Researcher: The target is L-threonylcarbamoyladenylate synthase from Seleniivibrio: MLIAPLRNLSEIFRQALRQGEPVIFPTDTIYGIGAPLSDKKANEKIFEIKGRDRTKPFPVLISSFSQAEELAHFDEHQKKIMDFLWSKGSFTIILKAGKGVEGLYTLDGNIALRVPFMPVLRQIIDKTGAISATSANLSGVEYCGDFKTILNTFKDLVHYYSFQDITGQNSSVIIDLTHPKPILIRGVFDIETLSRI

The starting nanobody, numbered sequentially along its chain, is: EVQLVESGGGLVQPGGSLRLSCAASDYTFRYYDMGWYRQAPGKGREFVAAIYPGGRTKYADSVKGRFTISRDNSKNTVYLQMNSLRAEDTAVYYCAATDPWDDDTYYWGQGTQVTVSS

A model of the two together, with the target as the first chain:
């Protein structure tokens, strides 16, 4: 078992990749479990570890619009909305998936992307490429943001951990941009503010 | 927030049938994964069935072939048809909702009691 501070997360991902294993790590919202998108073995393991339905796709963390363009299709208006939301906080944005994006990350031809509101994590994603991230809880069990509880839950299933002392934030707001008007899927947000953009 | 209200529980003899309903209060119902869970006395909450926005279903092995989950998006309602009931099906049944992209937050109903006794 490897447990190290957030600043070591790039190295933790590198070591976990050699074993095809996912990593539990802090985000700008809650603790996630994930791996670089290129690590298909690790990403497929997450379903078994969480008891997650295999048709339920993983949200994807990115650090830049260049990474977004590799994974999704969006026009200039959608890009303005994405830039606005990601400059303001922790938003997951649903977009039409790009051609060739694997089914692990898509639902009905769509993909969920987030730029973390967390500079250190963005810098790590610059190095690793896009990473999957789903909540660090067993499916059907409410998320608990306490790292010791997370560790006790997963200690026999997950062998790579990064930690940060301050966690327990709310999960991201989810906004769907695949329709003529934006739709609020999860969280609290005044969706009508987007009509002015 | 999604609010969920279950109904249709009751007392039934072994081999009998019940139909549970779960009414959702929010127009986002059609975007959510919906499911049924149950909890017997002294046990943890266990998965029973799920239905996804596109209509695909999933069942626990213990209920396959006996239970059918369905949804009616026009009424914001999910149903659980329970046939060939057994004593081990006795539990409080909970309706649950979660978004299709993550499973960190579940919205739960208050539960409805199902009792199967001879």
């Amino acid at each position: 078992m490897l447990i190290a501070p957030l600043r070591n997360l790039s190295e933790i991902f590198r070591q976990a990749l050699r074993q095809g294993e996912p990593v539990i790590f802090p985000t700008d919202t809650i603790y996630g479990i994930g791996a670089p998108l290129s690590d298909k073995k690790a990403n497929e393991k997450i379903f078994e570890i969480k008891g997650r339905d295999r048709t339920k796709p993983f949200p994807v963390l990115i650090s830049s619009f260049s990474q977004a363009e590799e994974l999704a299709h969006f026009d200039e208006h959608q890009k303005k909305i994405m830039d606005f939301l990601w400059s303001k906080g922790s938003f997951t944005i649903i977009l039409k998936a790009g051609k060739g994006v694997e089914g692990l990350y898509t639902l009905d031809g769509n993909i969920a992307l987030r730029v973390p509101f967390m500079p250190v994590l963005r810098q790590i994603i610059d190095k690793t490429g896009a990473i999957s991230a789903t909540s660090a809880n067993l499916s059907g069990v409410e998320y608990c943001g306490d790292f010791k509880t997370i560790l006790n839950t997963f200690k026999d299933l997950v062998h790579y951990y990064s930690f940060q002392d301050i966690t327990g934030q709310n999960s991201s707001v989810i906004i769907d941009l695949t329709h003529p008007k934006p739709i609020l899927i999860r969280g609290v947000f005044d969706i009508e503010t987007l009509s002015r953009i | 927030e999604v609010q969920l209200v279950e109904s249709g529980g009751g007392l039934v003899q072994p081999g009998g049938s019940l139909r549970l309903s779960c009414a959702a209060s929010d127009y986002t119902f059609r975007y959510y994964d919906m499911g049924w869970y149950r909890q017997a006395p002294g046990k943890g909450r266990e998965f029973v069935a799920a239905i996804y926005p596109g209509g695909r279903t999933k069942y626990a092995d213990s209920v396959k072939g006996r239970f059918t989950i369905s949804r009616d998006n026009s009424k914001n309602t999910v149903y659980l048809q329970m046939n060939s009931l057994r004593a081990e099906d006795t539990a409080v049944y909970y309706c649950a909702a979660t978004d299709p992209w993550d499973d960190d937050t579940y919205y739960w109903g208050q539960g409805t009691q199902v009792t199967v006794s001879s």

Modeller: All structures and binding effects here are computed predictions, not measurements.

Researcher: The first design puts isoleucine in place of Asp103 and valine in place of Tyr106, in the binder's CDR3 loop. Asp103 forms salt bridges with target Lys50 and Arg52; Tyr106 hydrogen-bonds to target Gly140's backbone. Is this deleterious to binding?

Modeller: Yes, it is predicted to be strongly deleterious. No reliable bound structure emerges, but lost charge pairing is a plausible cause.

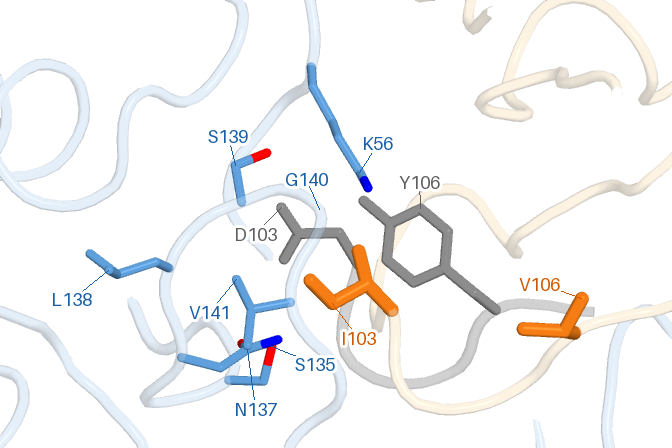
Isoleucine in place of Asp103 and valine in place of Tyr106, with old side chains gray, new ones orange, and target residues, including Ser139 and Gly140, blue. Each close-up shows one of several predicted models, with close polar atoms joined by dashes; only those that persist from model to model count as bonds in the text.

Researcher: Take arginine in place of Tyr32, leucine in place of Asp103 and threonine in place of Asp104. On the target, Tyr32 hydrogen-bonds to Ile185's backbone, Asp103 pairs with Lys50 and Arg52, and Asp104 with Arg186. Where does this land relative to the running best?

Modeller: Below it in predicted binding. Its placement is uncertain, though removing acids and adding arginine may suit this basic site poorly.

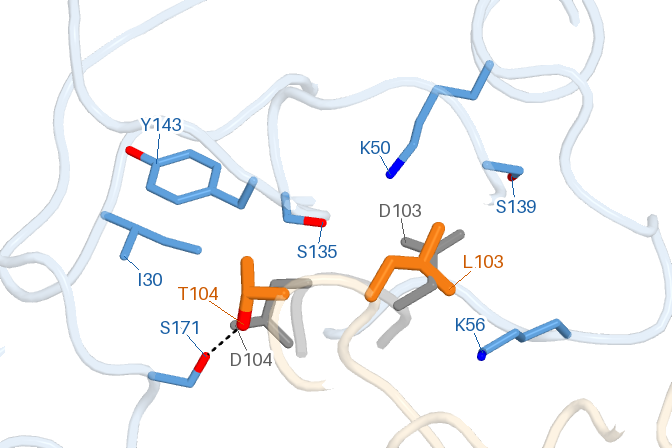
Leucine in place of Asp103 and threonine in place of Asp104, with target Lys50, Ser135 and Tyr143.

Researcher: Consider asparagine in place of Tyr31, which rests against target Ile183 and Ile185, and leucine in place of Thr105, which grazes target Ser171. Does this retain less affinity?

Modeller: No, predicted affinity is about the same, so the starting design stays. Asn31 only brushes target Asp108, and Leu105 makes no lasting contact. A new hydrogen bond from binder Tyr37 to target Gly140 may offset the lost packing.

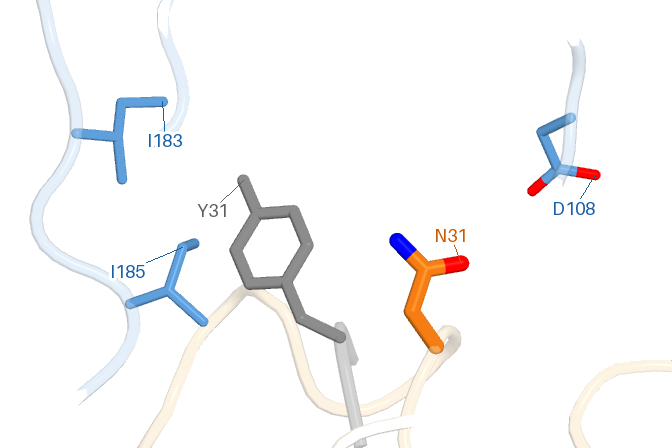
Asparagine in place of Tyr31, with target Asp108, Ile183 and Ile185.

Researcher: Now asparagine in place of Thr28, histidine in place of Tyr31 and proline in place of Asp103. On the target, Thr28 skims Leu184, Tyr31 meets Ile183 and Ile185, and Asp103 supplements its salt bridges with a backbone hydrogen bond to Asn137. Is this favourable or unfavourable?

Modeller: Very unfavourable in the prediction, with no dependable pose. Proline lacks both the charge and the backbone NH, which could disrupt the loop's anchoring.

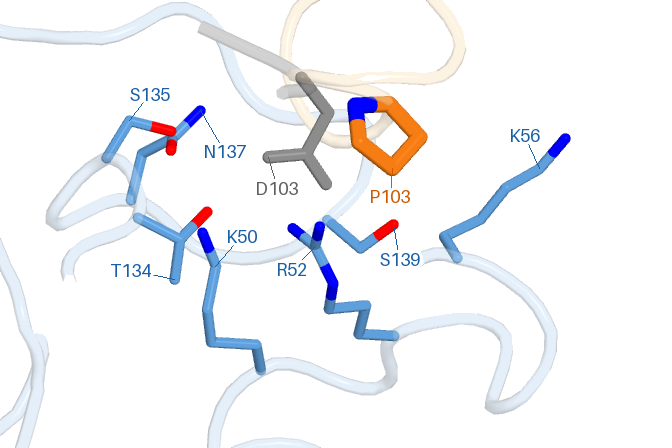
Proline in place of Asp103, with target Lys50, Arg52 and Asn137.

Researcher: Next come histidine in place of Asp33, tyrosine in place of Arg56 and glutamate in place of Asp102. Asp33 pairs with target Lys56, Arg56 with target Asp53, and Asp102 hydrogen-bonds to target Thr134 and Ser135. Is this deleterious?

Modeller: No, it is predicted to be neutral, and is not kept. Tyr56 loses steady contact, but His33 leans on target Lys56 and Glu102 on target Pro59 and Arg186. Packing may compensate for lost polar bonds.

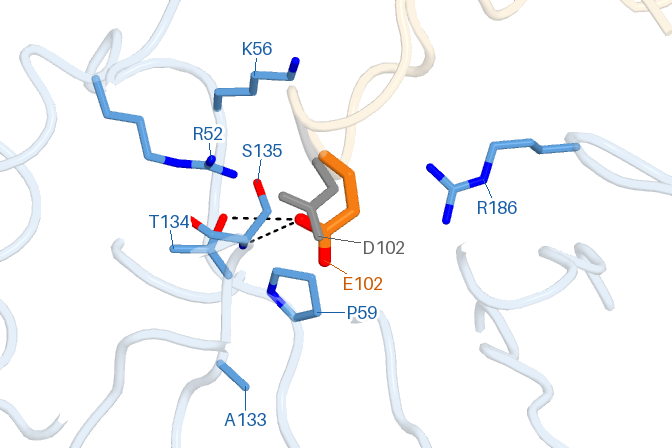
Glutamate in place of Asp102, with target Pro59, Thr134, Ser135 and Arg186.

Researcher: Take serine in place of Gly54, which has no stable contact, and alanine in place of Asp104, which touches target Ile30, Ser135, Tyr143, Ser171 and Arg186. Where does this land?

Modeller: Above the running best in predicted binding, so both mutations carry forward. Ser54 has no steady partner here. Ala104 keeps the backbone hydrogen bonds to target Ser135 and Tyr143, while binder Asp102 takes over the Arg186 salt bridge. Thinning the run of acids may ease repulsion within the loop, though neither mutation is isolated.

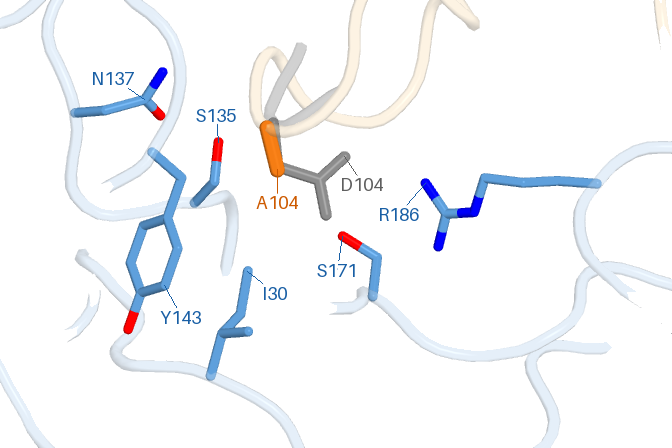
Alanine in place of Asp104, with target Ser135, Tyr143 and Arg186.

Researcher: Consider glycine in place of Asp33, tyrosine in place of Asp103 and histidine in place of Tyr106. Both acids pair with target Lys56, Asp103 also with Lys50 and Arg52, and Tyr106 meets target Gly140 and Glu142. Does this retain less affinity?

Modeller: Yes, far less is predicted, and the binder finds no convincing position. Removing both acids probably leaves the target's positive cluster poorly matched.

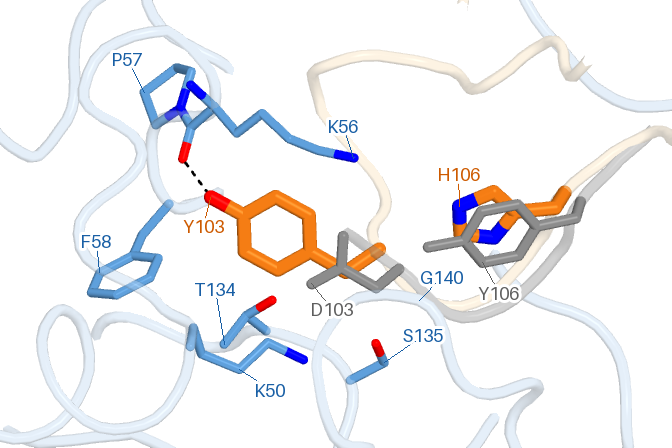
Tyrosine in place of Asp103 and histidine in place of Tyr106, with target Lys50, Lys56 and Gly140.

Researcher: Now tryptophan in place of Asp99, which pairs with target Arg186, and glutamine in place of Tyr106, which lies against target Gly140 and Glu142. Favourable or unfavourable?

Modeller: Unfavourable, as modelled. Trp99 reaches target Thr92, Ile94, Ala112 and Ile174, and Gln106 hydrogen-bonds to Arg186. However, binder Trp101 and Asp102 lose contacts with target Thr134, suggesting that the bulky ring displaces the loop.

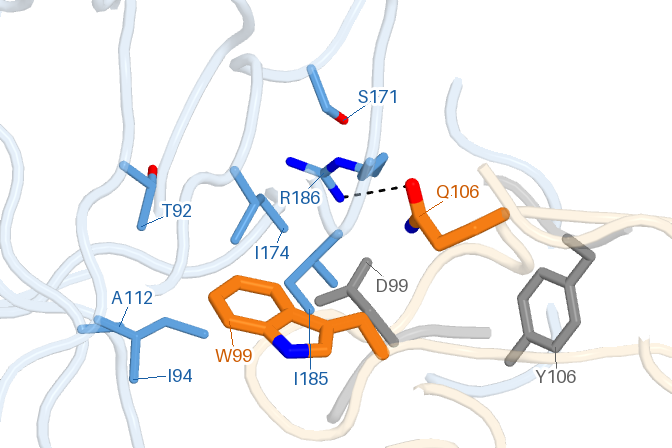
Tryptophan in place of Asp99 and glutamine in place of Tyr106, with target Ile94, Ile174 and Arg186.

Researcher: What about leucine in place of Tyr52, which touches target Asp53, and valine in place of Asp99, a partner of target Arg186? Is that deleterious?

Modeller: No, the computed effect is neutral, and neither is kept. Leu52 still meets Asp53, and Val99 sits against target Ile174 and Arg186. Hydrophobic contact may make up for the salt bridge.

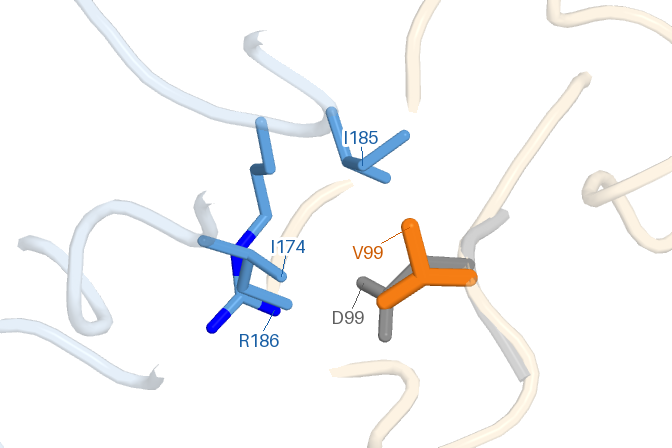
Valine in place of Asp99, with target Ile174, Ile185 and Arg186.

Researcher: Take glutamine in place of Asp33, which pairs with target Lys56, and asparagine in place of Tyr107, which grazes target Arg186. Where does this land?

Modeller: Far below the running best in predicted binding. Gln33 hydrogen-bonds to Lys56, and Asn107 has no lasting contact. Losing the charge may matter, but the design with histidine at 33 is neutral, so the contacts do not fully explain this drop.

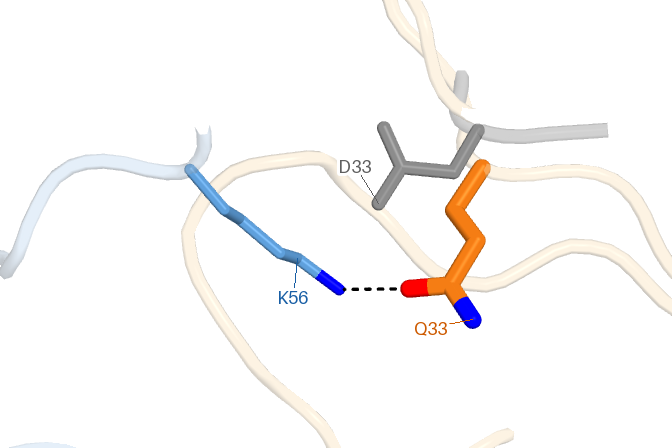
Glutamine in place of Asp33, with target Lys56.

Researcher: Next are arginine in place of Tyr31 and leucine in place of Tyr52. These rings touch target Ile185 and Asp53, respectively. Does this retain less affinity?

Modeller: Yes, it is expected to retain less. Leu52 keeps its contact, while Arg31 finds no steady partner. Arginine may suit the hydrophobic patch poorly, though binder Trp101 also loses contacts with target Pro59 and Thr134.

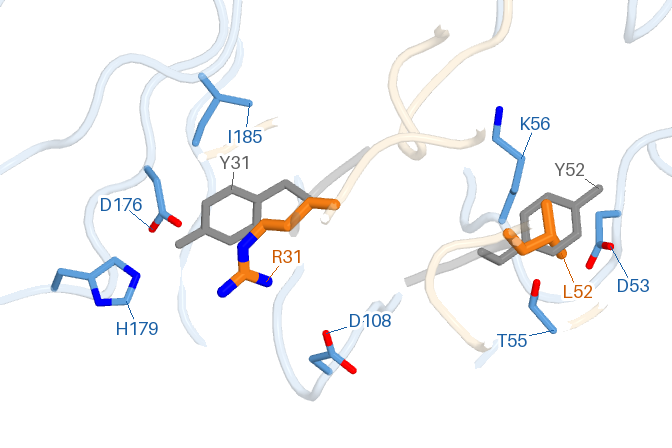
Leucine in place of Tyr52 and arginine in place of Tyr31, with target Asp53 and Ile185.

Researcher: Consider phenylalanine in place of Tyr31, beside target Ile185, and lysine in place of Asp33, paired with target Lys56. Is this favourable or unfavourable?

Modeller: Highly unfavourable by prediction, without a trustworthy pose. Repulsion between the two lysines seems a likelier cause than the missing hydroxyl.

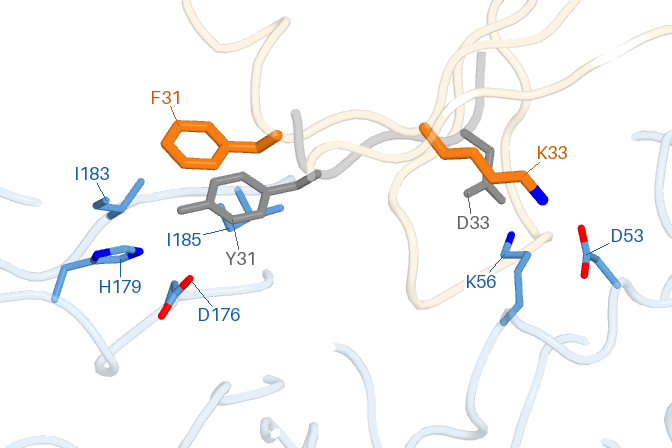
Phenylalanine in place of Tyr31 and lysine in place of Asp33, with target Lys56 and Ile185.

Researcher: Now alanine in place of Pro53, isoleucine in place of Asp99 and alanine in place of Pro100. Pro53 has no stable contact, Asp99 pairs with target Arg186, and Pro100 meets target Arg52 and Leu107. Is this deleterious?

Modeller: No, it is predicted to be advantageous, and all three carry forward. Ala53 touches target Leu107, Ile99 rests against target Ile174 and Arg186, and the backbones of Ile99 and Ala100 hydrogen-bond to target Lys56. Removing prolines may let the loops settle while isoleucine adds hydrophobic contact, but their contributions cannot be separated.

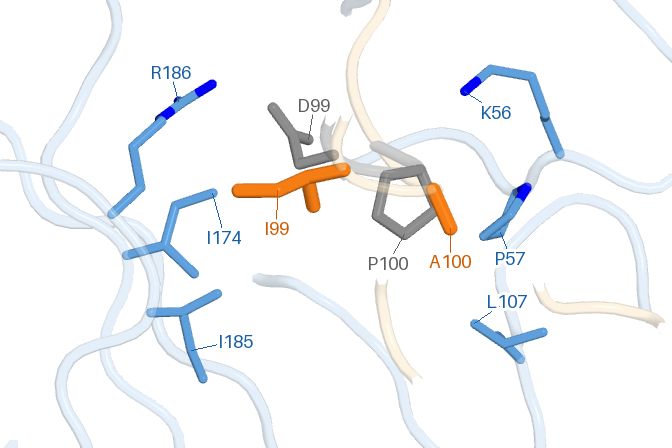
Isoleucine in place of Asp99 and alanine in place of Pro100, with target Lys56, Ile174 and Arg186.

Researcher: Take leucine in place of Tyr31, now touching target Ile94, Asp176 and Ile185, and glutamine in place of Thr98, which just reaches target Lys56. Where does this land?

Modeller: Above the running best in modelled binding, and both are kept. Leu31 retains the Ile185 contact, and Gln98 hydrogen-bonds to Lys56, which loses its salt bridge to binder Asp103. Glutamine's longer reach, leucine's hydrophobic fit, or both may help.

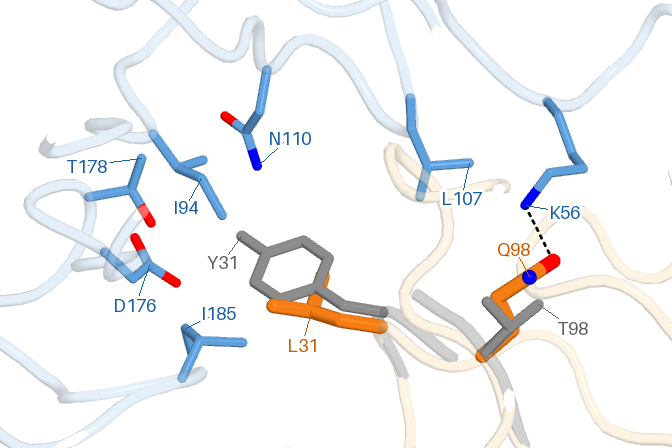
Leucine in place of Tyr31 and glutamine in place of Thr98, with target Lys56, Asp176 and Ile185.

Researcher: Consider tyrosine in place of Asp103, still paired with target Lys50 and Arg52, and phenylalanine in place of Tyr106, against target Gly140. Does this retain less affinity?

Modeller: Yes, predicted affinity falls. Tyr103 lies against target Arg52 and Lys56, and Phe106 spans target Gly140 to Glu142. That packing probably cannot repay the lost salt bridges and lost hydrogen bonds to Lys56.

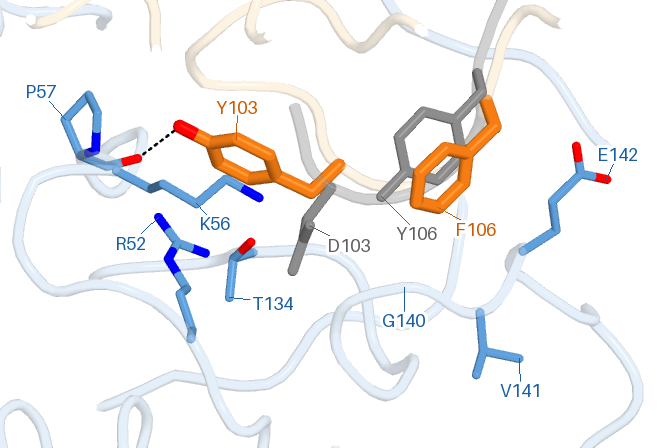
Tyrosine in place of Asp103 and phenylalanine in place of Tyr106, with target Arg52, Lys56 and Gly140.

Researcher: What about lysine in place of Asp103, with those same salt bridges, and histidine in place of Tyr107, which skims target Arg186? Favourable or unfavourable?

Modeller: Strongly unfavourable, as computed. No clear binding arrangement emerges, plausibly because the lysine puts positive charge among the target's basic residues.

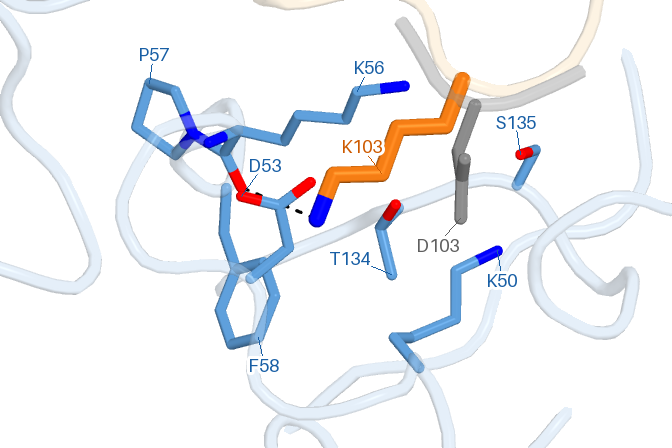
Lysine in place of Asp103, with target Lys50 and Lys56.

Researcher: Now leucine in place of Asp26, glycine in place of Arg56 and proline in place of Trp101. On the target, Asp26 brushes Ile185, Arg56 pairs with Asp53, and Trp101 nestles among residues including Pro57, Pro59, Ile94 and Leu107. Is this deleterious?

Modeller: Yes, severely so in the prediction, with no reliable pose. Emptying the hydrophobic pocket is a likely cause, though the lost salt bridge may contribute.

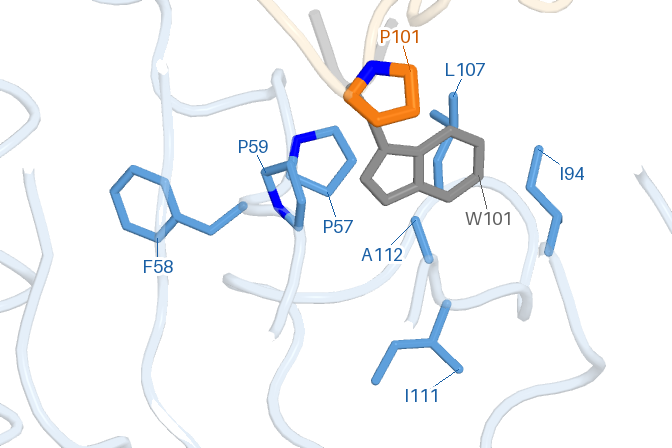
Proline in place of Trp101, with target Pro57, Pro59, Ile94 and Leu107.

Researcher: Which design is best overall?

Modeller: The one carrying Leu31, Ala53, Ser54, Gln98, Ile99, Ala100 and Ala104. Its predicted binding is far better than the start's, and its interface is confidently modelled: EVQLVESGGGLVQPGGSLRLSCAASDYTFRLYDMGWYRQAPGKGREFVAAIYASGRTKYADSVKGRFTISRDNSKNTVYLQMNSLRAEDTAVYYCAAQIAWDDATYYWGQGTQVTVSS

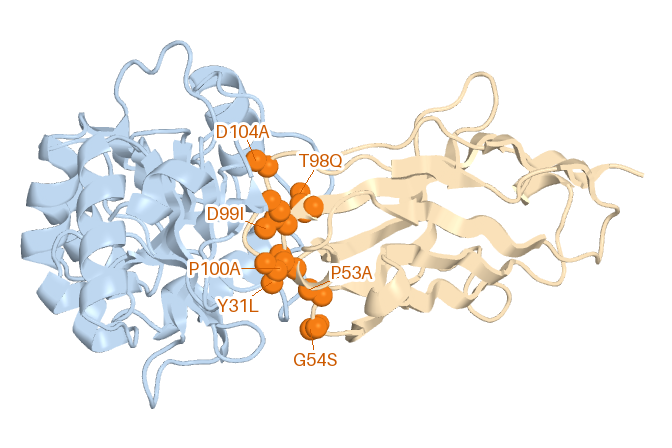
The final complex, with the target pale blue, the binder pale orange and side chains that differ from the start as orange spheres.

Researcher: What does this target want from a binder?

Modeller: The predictions favour well-placed acids: binder Asp103 facing target Lys50 and Arg52, Asp33 facing target Lys56, and Asp102 facing target Arg186. They also favour binder Trp101 in the hydrophobic pocket, a branched aliphatic residue at 99 against target Ile174, and leucine at 31 against target Ile185. Glutamine at binder position 98 reaches Lys56, while small residues suffice at 100 and 104, where the backbone does the bonding. In CDR2, Ala53 meets target Leu107, and Ser54 ends up hydrogen-bonding to target Thr55.

The predictions argue against replacing binder Asp103, since every design that does so fares worse. More tentatively, they discourage positive charge at 31 or 33, a bulky ring at 99 and losing Trp101. Because the mutations come in groups, each positional preference remains an inference.